# Side-chain replacements in a nanobody against an ester cyclase

The target is an ester cyclase from Neoroseomonas eburnea, possibly a single domain of it.

Target sequence: MARIRAAFPDWREEIEEVVFEADRIVVRYVSTGTQDGPFLDRPPSGAKVRVDGISIFRIADGRIAEQWCLIDDLAFFQQIRQGAG

Starting nanobody, numbered sequentially like the target: QVKLEESGGGSVQTGGSLRLTCAASGRTSDLHIIGWFRQAPGKEREFVSGIFIVIGVIGYADSVKGRFTISRDNAKNTVDLQMNSLKPEDTAIYYCAASGFLGFMDFEEDYDYWGQGTQVTVSS

Co-folded model of the target and the binder:
Amino acid sequence: MARIRAAFPDWREEIEEVVFEADRIVVRYVSTGTQDGPFLDRPPSGAKVRVDGISIFRIADGRIAEQWCLIDDLAFFQQIRQGAG
Amino acid sequence: QVKLEESGGGSVQTGGSLRLTCAASGRTSDLHIIGWFRQAPGKEREFVSGIFIVIGVIGYADSVKGRFTISRDNAKNTVDLQMNSLKPEDTAIYYCAASGFLGFMDFEEDYDYWGQGTQVTVSS
């Protein structure tokens, strides 16, 4: 399976907010990149994407015990399709 | 572009200590995790320890927990791995690696940048 970096060489994830509660850390971030390579069944589109994401980490014994991640896949694919024109 | 350089490897006797340093240079502002991996002869590379740069969360493989300590110096852009109570099974090439992804720190495929490695040998 191709990694996101292969299709989006300039892929970057920028933290927007960090929230601490008990043994949880919540990180809201934005991912950006330009599709310069094929991704899944889509050819290179040149699309510039900006996609919101949230990760929730549970900490136990001073380390990450669990991580849940949610990203806006619909917005992601819509931006790739529109960039291809 | 990120360059990672490891230092501090060498040979010690069982029970000894070594301190590894990973110096990061270049466009380091895009990094979220710096980690240490190791590869013993004939084995797959395995996660040792890692640190999330911004949120400061630290992780260790079970095999090194309590013996190894990872720490970061923001001013020098370095990450150290203090290795105490070393055992012959800790003998390996130790690699510093860096990831620009906010994900599991032990997921080797997320690490885009790798140092050349430094040999650690623990004799009985």
């Amino acid at each position: 399976m191709a990694r996101i970096r292969a299709a989006f060489p300039d892929w970057r994830e920028e933290i927007e907010e960090v929230v601490f509660e008990a043994d949880r850390i919540v990180v809201r971030y934005v991912s950006t990149g330009t599709q310069d390579g094929p991704f899944l069944d889509r050819p290179p589109s040149g699309a510039k994407v900006r996609v919101d994401g949230i990760s929730i980490f549970r900490i136990a014994d001073g380390r990450i015990a669990e991580q849940w991640c949610l990203i806006d896949d619909l917005a992601f694919f819509q931006q790739i399709r529109q960039g291809a024109g | 572009q990120v360059k990672l350089e490891e230092s501090g490897g060498g040979s010690v006797q069982t029970g000894g200590s070594l301190r590894l340093t990973c110096a990061a240079s270049g466009r380091t502002s895009d990094l979220h995790i710096i980690g240490w991996f190791r590869q013993a002869p004939g084995k797959e590379r395995e996660f040792v320890s890692g640190i999330f740069i911004v949120i400061g969360v630290i992780g260790y493989a079970d095999s090194v927990k309590g013996r190894f300590t990872i720490s970061r110096d923001n001013a020098k852009n370095t990450v150290d791995l203090q290795m105490n109570s070393l055992k012959p099974e800790d003998t390996a090439i130790y690699y510093c690696a860096a990831s620009g992804f906010l994900g599991f720190m032990d997921f080797e495929e997320d690490y885009d940048y790798w140092g050349q490695g430094t040999q650690v040998t623990v004799s009985s």

Nothing here was measured: the structures and all effects on binding are a model's predictions.

## Step 1: E109→D/D110→Q

E109→D/D110→Q is predicted to be harmless but no help, so the starting design remains the baseline. Neither CDR3 residue has a steady partner beforehand. Afterward both just brush the target's M1, and position 109 also grazes A2. Such glancing contact with a chain end probably buries too little surface to matter.

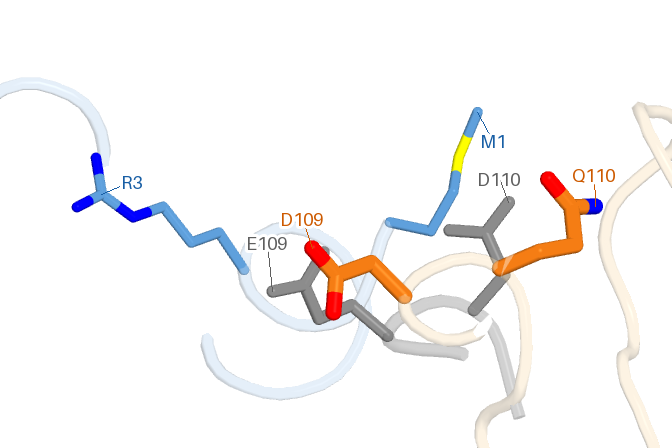
E109→D/D110→Q beside target M1 and R3, with old side chains gray, new ones orange and target residues blue. Dashes in these pictures mark polar contacts in a single prediction; some don't hold up in repeat predictions, and the text doesn't count them.

## Step 2: D30→N/I58→Q/D112→Y

The prediction puts D30→N/I58→Q/D112→Y behind the baseline. D30 in CDR1 trades its salt bridge with target R12 for a hydrogen bond and packing. In CDR3, position 112 gives up a salt bridge to target R5 and simply rests against it. Position 58 in CDR2 stays marginal. Removing acids that face arginines is a plausible cost.

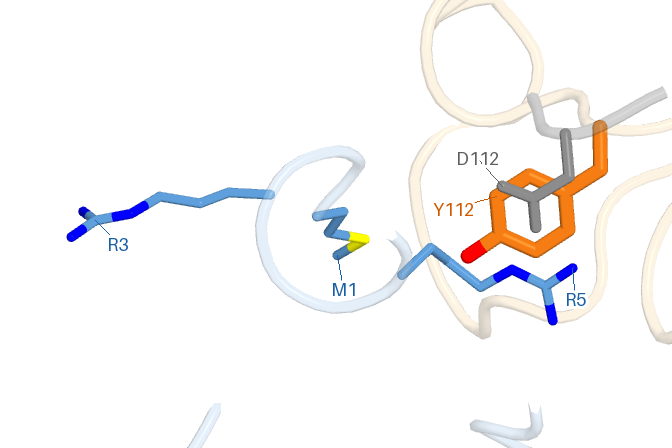
D112→Y with target M1, R3 and R5.

## Step 3: I58→M/F101→D

I58→M/F101→D is computed to be unfavorable. Methionine only skims the target, as isoleucine did. In CDR3, F101 lies against target I4, R5 and W11. Aspartate forms a salt bridge with R5, but abandons I4 and W11 and sits near the negative target E13. Lost nonpolar packing and charge repulsion likely outweigh the new pairing.

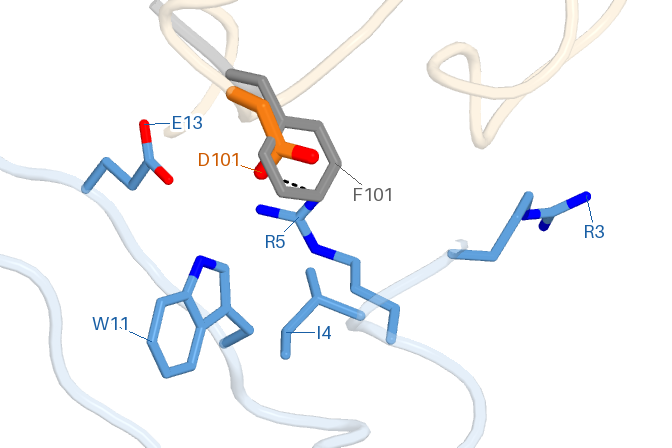
F101→D among target R3, I4, R5, W11 and E13.

## Step 4: I55→M/I58→T/L102→N

The predicted effect of I55→M/I58→T/L102→N is strongly negative. No reliable bound arrangement emerges, so the new contacts are unknown. In the baseline, I55 in CDR2 fits against target V18, V27 and F57, while L102 in CDR3 covers target I15 and Y29. A polar asparagine seems ill suited to that oily strand surface, though the blame cannot be divided.

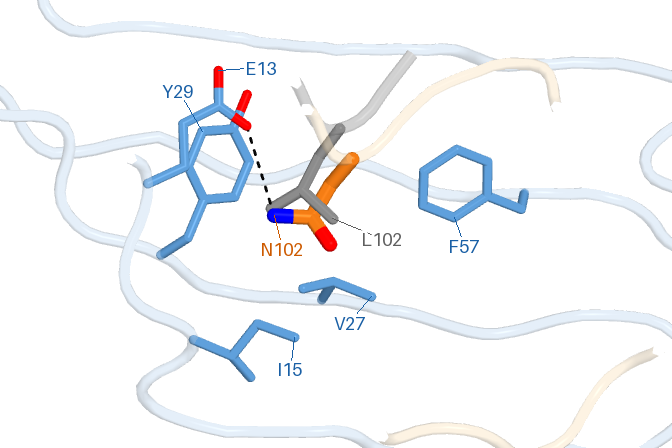
L102→N with target E13, I15, V27, Y29 and F57.

## Step 5: D30→N/F101→I

D30→N/F101→I is predicted to be harmful. Asparagine stays against target R12 without the salt bridge. Isoleucine at 101 only grazes target M1, I4 and E13, losing the ring's contact with W11. Hydrophobicity alone may not suffice here: a side chain that branches next to the backbone may lack the necessary reach.

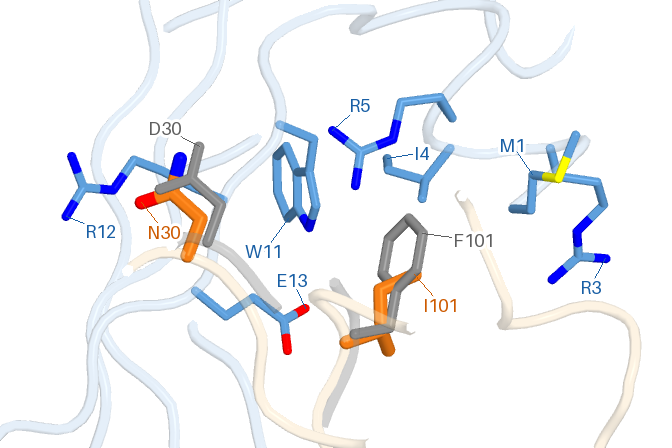
F101→I/D30→N near target I4, R5, W11, R12 and E13.

## Step 6: I58→A/G100→V

I58→A/G100→V comes out ahead in the prediction and becomes the baseline. Where isoleucine hardly met the target, A58 makes a backbone-to-backbone hydrogen bond with target I64, perhaps because a small side chain lets the chains approach. In CDR3, valine packs against target R5, which glycine only grazed, and the nanobody's Y113 gains a hydrogen bond to that arginine. Either replacement, or both, could be responsible.

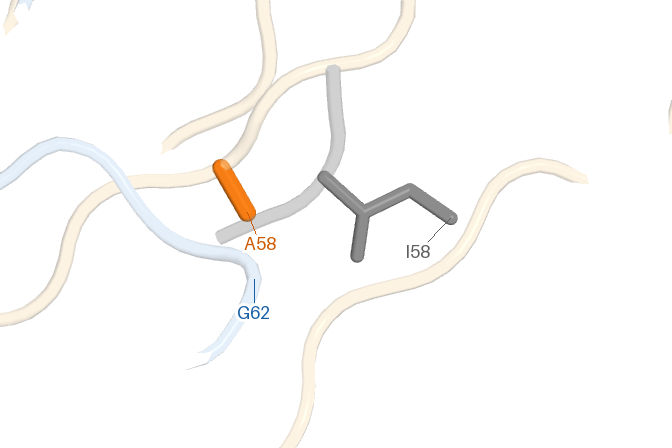
I58→A beside target G62.

## Step 7: V57→S/A58→T/F104→L

Against the new baseline, V57→S/A58→T/F104→L is computed to be unfavorable. Serine in CDR2 loses valine's packing on target I59 and I64, and threonine loses the backbone bond to I64. In CDR3, position 104 moves from target Q67 and C69 to I64, E66 and Q67. The nanobody's I55 also leaves target V27 and F57, suggesting that a weakened CDR2 lets the whole binder slide.

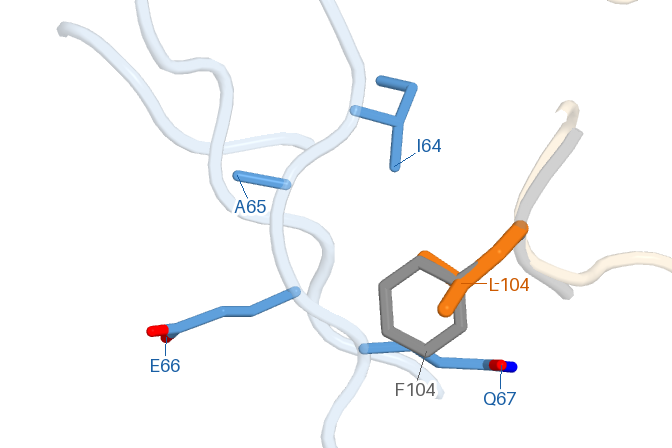
F104→L near target I64, A65, E66 and Q67, with the old binder laid onto the new pose.

## Step 8: H32→Q/F101→L/F104→P

H32→Q/F101→L/F104→P finishes level in the prediction and is not kept. Glutamine in CDR1 preserves histidine's hydrogen bond to the backbone of target E13, though not its packing. Leucine at 101 still reaches target I4, W11 and E13, while proline at 104 merely brushes target Q67. None of these rings appears indispensable, although gains and losses could be cancelling.

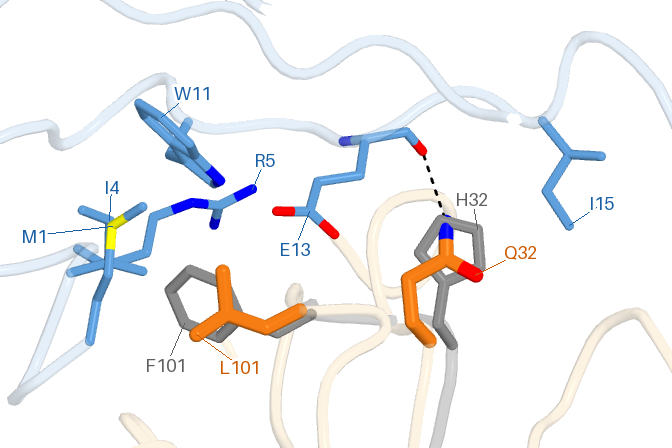
F101→L/H32→Q near target I4, R5, W11, E13 and I15.

## Step 9: G103→S/D110→V/D112→Q

For G103→S/D110→V/D112→Q, the predicted effect is negative. G103 in CDR3 has a backbone hydrogen bond to target Q67; serine loses it and contacts target M1. Position 110 remains peripheral. Glutamine at 112 still lies along target R5 but cannot form a salt bridge. These lost polar links may explain the decline.

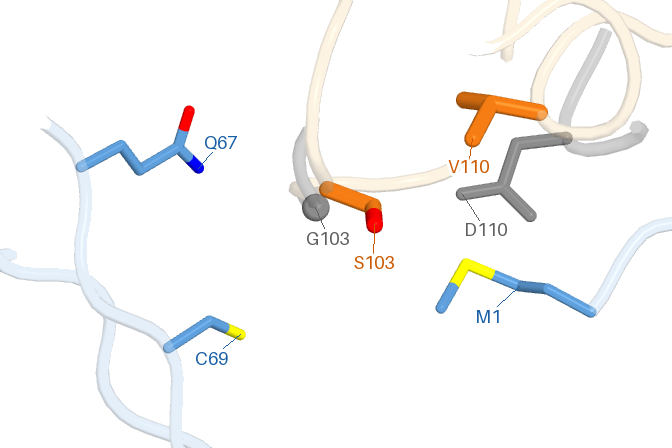
G103→S/D110→V with target M1, Q67 and C69.

## Step 10: V100→H/L102→V

V100→H/L102→V falls far behind in the prediction. Histidine packs on target R5 much as valine did. Valine at 102 adds contact with target V27 and F57 but loses a backbone bond to target S55. Meanwhile the nanobody's A58 loses its bond to target I64, and CDR2 sheds some packing. The shorter side chain may draw the binder into a poorer fit, which new salt bridges elsewhere do not rescue.

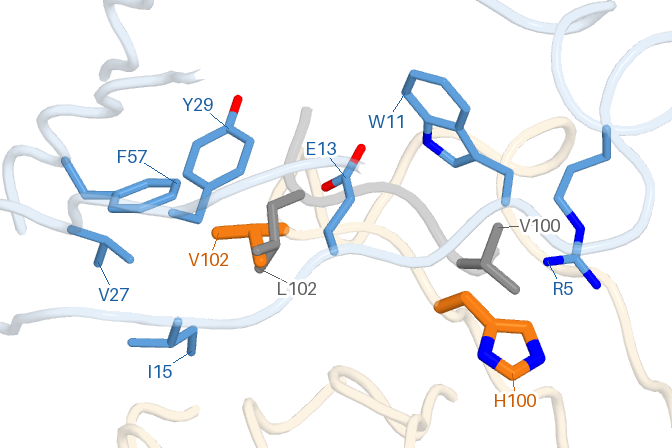
L102→V/V100→H near target R5, I15, V27, Y29 and F57.

## Step 11: V100→I/D110→S

V100→I/D110→S is computed to be neutral, leaving the baseline in place. Isoleucine keeps target R5 and reaches W11, while serine drops a faint contact with target M1. The extra packing may be offset elsewhere: the nanobody's R27 nears the like-charged R5, and its D30 loses the salt bridge to target R12.

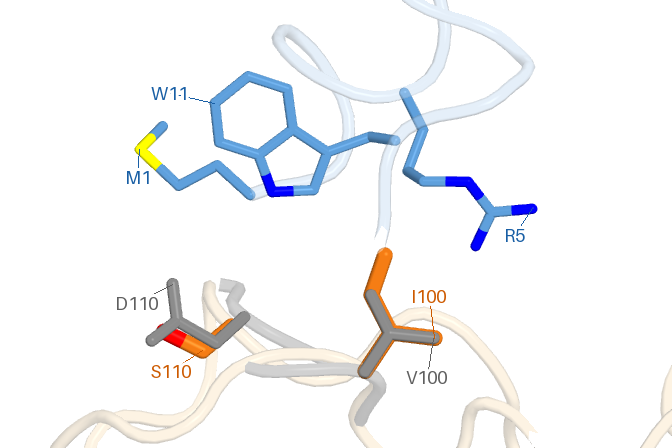
V100→I/D110→S with target M1, R5 and W11.

## Step 12: I55→L/V57→L/F101→L

I55→L/V57→L/F101→L is predicted to be helpful, and this design takes over as the baseline. L55 keeps target V27 and F57 while exchanging V18 for I15. L57, longer than valine, adds target I25 and F57 to I59 and I64. L101 holds target I4, W11 and E13, exchanging R5 for M1.

Around them, the nanobody's E109 and D110 gain hydrogen bonds to the backbone of target R3 and M1, respectively, and D30 replaces D112 as the salt-bridge partner of target R5. Fuller coverage of the nonpolar strands is an attractive explanation, since F101→L brought no net gain in step 8, but no replacement is isolated.

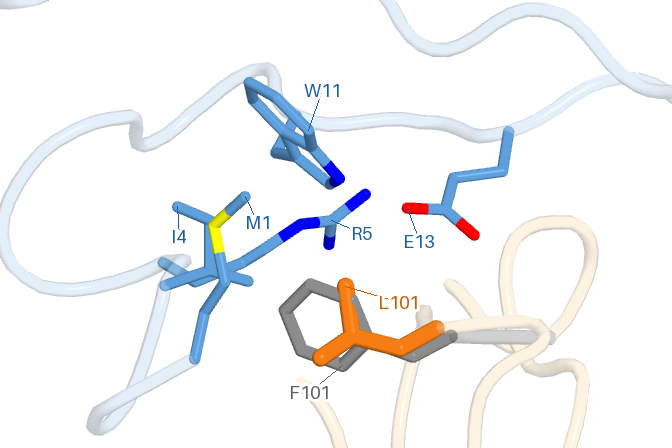
F101→L among target M1, I4, R5, W11 and E13.

## Step 13: F52→N/A58→S/D110→L

F52→N/A58→S/D110→L is computed to be very unfavorable. F52 in CDR2 covers target F57 and I64, whereas asparagine finds no lasting partner. Leucine at 110 lets go of target M1, and the nanobody's E109 loses its bond to target R3. Serine at 58 preserves the backbone bond to I64, so suspicion falls mainly on the other replacements, especially the loss of the ring.

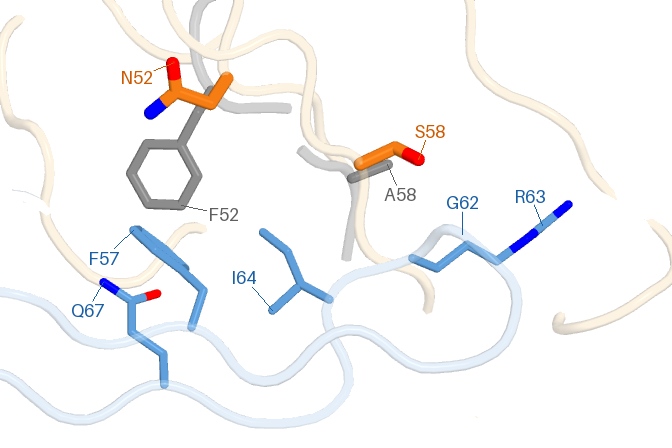
A58→S/F52→N near target F57, G62, R63, I64 and Q67.

## Step 14: L57→F/L102→I/Y113→R

The prediction places L57→F/L102→I/Y113→R well behind the baseline. Phenylalanine at 57 loses contact with the target's F57. At the end of CDR3, arginine turns a hydrogen bond with target R5 into a meeting of positive charges, a likely penalty. Isoleucine at 102 keeps leucine's partners and adds a backbone bond to target Y29, so its contacts do not explain the drop.

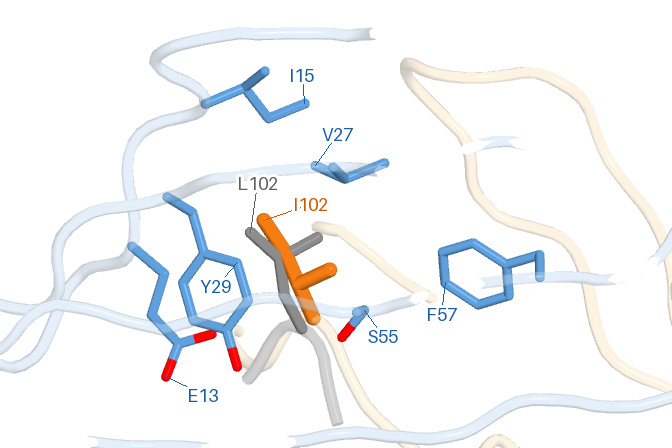
L102→I with target E13, I15, V27, Y29, S55 and F57.

## Step 15: L55→F/E109→S

L55→F/E109→S has a large negative predicted effect. The ring at 55 reaches target V18 but leaves target F57, as does the nanobody's neighboring L57. Serine at 109 touches target R3 without the former backbone bond, and the nanobody's L101 parts from target W11. The ring may be too bulky to seat properly, though the loosening of CDR3 could matter as well.

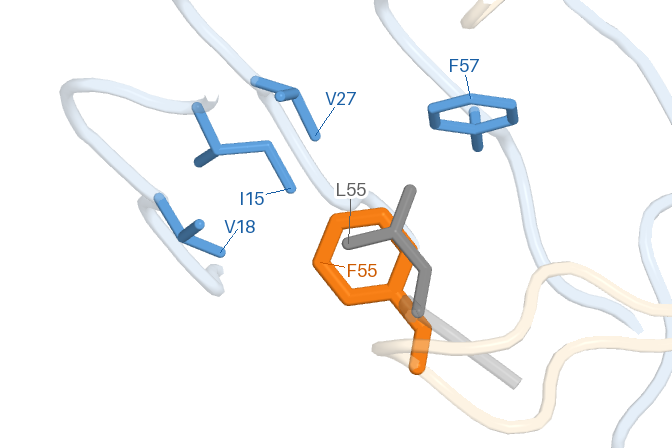
L55→F among target I15, V18, V27 and F57.

## Step 16: D30→G/G103→A/D110→Y

D30→G/G103→A/D110→Y comes out behind in the prediction. Glycine at 30 removes the salt bridge to target R5, and tyrosine at 110 exchanges a hydrogen bond to target M1 for packing on A2. Alanine at 103 retains the bond to target Q67. The nanobody's L101 also leaves target I4 and W11, pointing to a weaker hold on the target's N-terminal region.

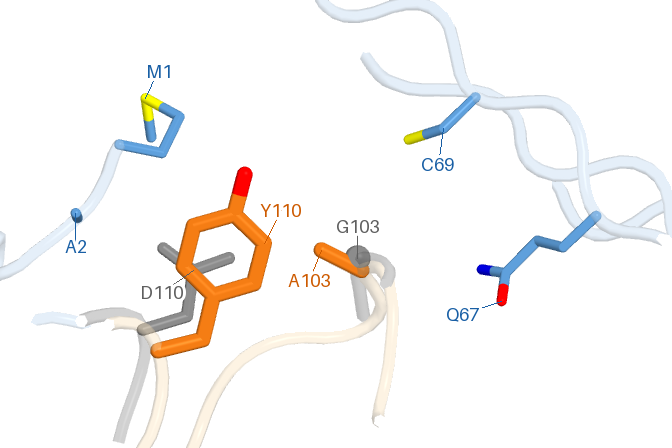
D110→Y/G103→A with target M1, A2, Q67 and C69.

## Step 17: V54→G/G103→D/E109→N

V54→G/G103→D/E109→N is predicted to be harmless, with no gain to carry forward. Glycine in CDR2 gives up valine's contact with target I15, which appears expendable. Aspartate at 103 keeps the backbone bond to target Q67, and asparagine at 109 keeps the one to target R3 while adding contact with A2. Backbone bonds can survive quite different side chains.

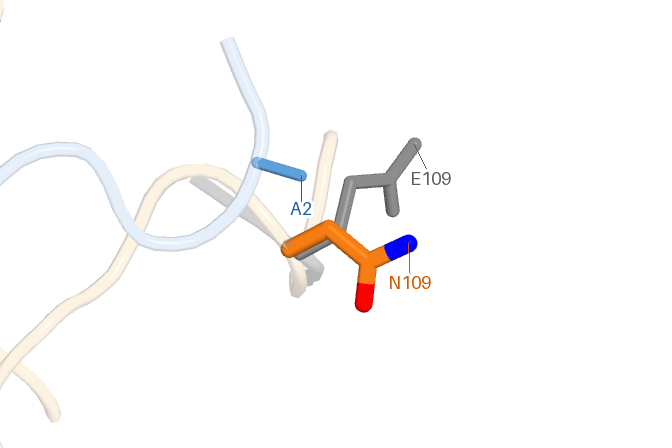
E109→N beside target A2.

## Step 18: L57→W/A58→P

L57→W/A58→P is predicted to be very harmful. Tryptophan reaches target F20 but loses target F57 and I64, probably because it outgrows the space leucine fills. Proline, which has no backbone NH and restricts the chain's shape, loses the hydrogen bond to I64. Both replacements plausibly disrupt the same part of CDR2.

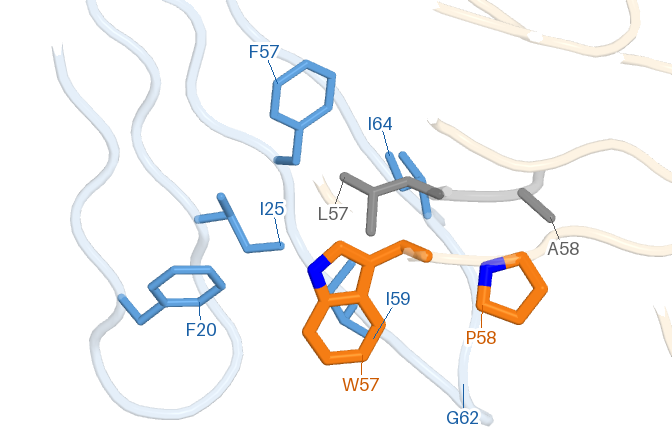
L57→W/A58→P near target F20, I25, F57, I59, G62 and I64.

## The final design and what the target favors

The best design is that of step 12, carrying I55→L/V57→L/I58→A/G100→V/F101→L. It comes out far ahead of the start in the prediction, with a confidently modelled interface.

Final sequence: QVKLEESGGGSVQTGGSLRLTCAASGRTSDLHIIGWFRQAPGKEREFVSGIFIVLGLAGYADSVKGRFTISRDNAKNTVDLQMNSLKPEDTAIYYCAASVLLGFMDFEEDYDYWGQGTQVTVSS

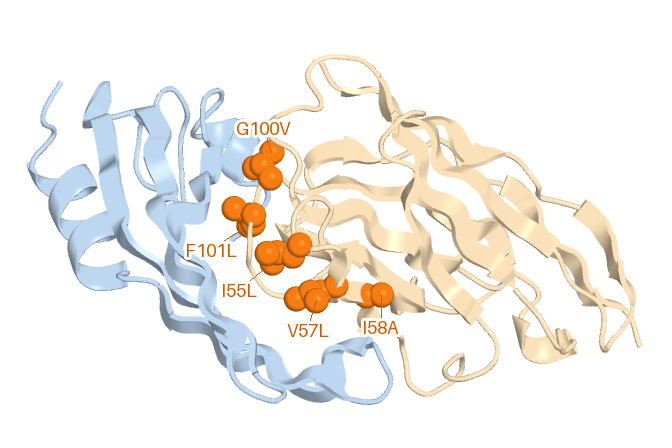
The whole final complex, with the target pale blue, the nanobody pale orange and side chains that differ from the start as orange spheres.

The predictions favor nonpolar side chains of well-matched size over the target's strands. Nanobody F52, L55 and L57 converge on target F57 and its neighbors, and L102 covers target I15 and Y29. Position 58 does best small, keeping its backbone bond to target I64.

Near the target's N-terminal helix, they favor valine or isoleucine at nanobody position 100 and leucine or phenylalanine at 101, reaching target I4 and W11. Target R5 suits acidic or hydrogen-bonding partners, supplied by nanobody D30, D112 and Y113. Positions 54, 103 and 109 allow some variation, with the backbone bonds of the latter two intact.

The predictions argue against polar side chains at nanobody positions 52, 57, 101 and 102, aromatic rings at 55 and 57, threonine or proline at 58, and positive charge beside target R5. Every departure from leucine at 102 accompanies a large predicted loss. Because replacements always came in groups, each single-position preference remains an inference.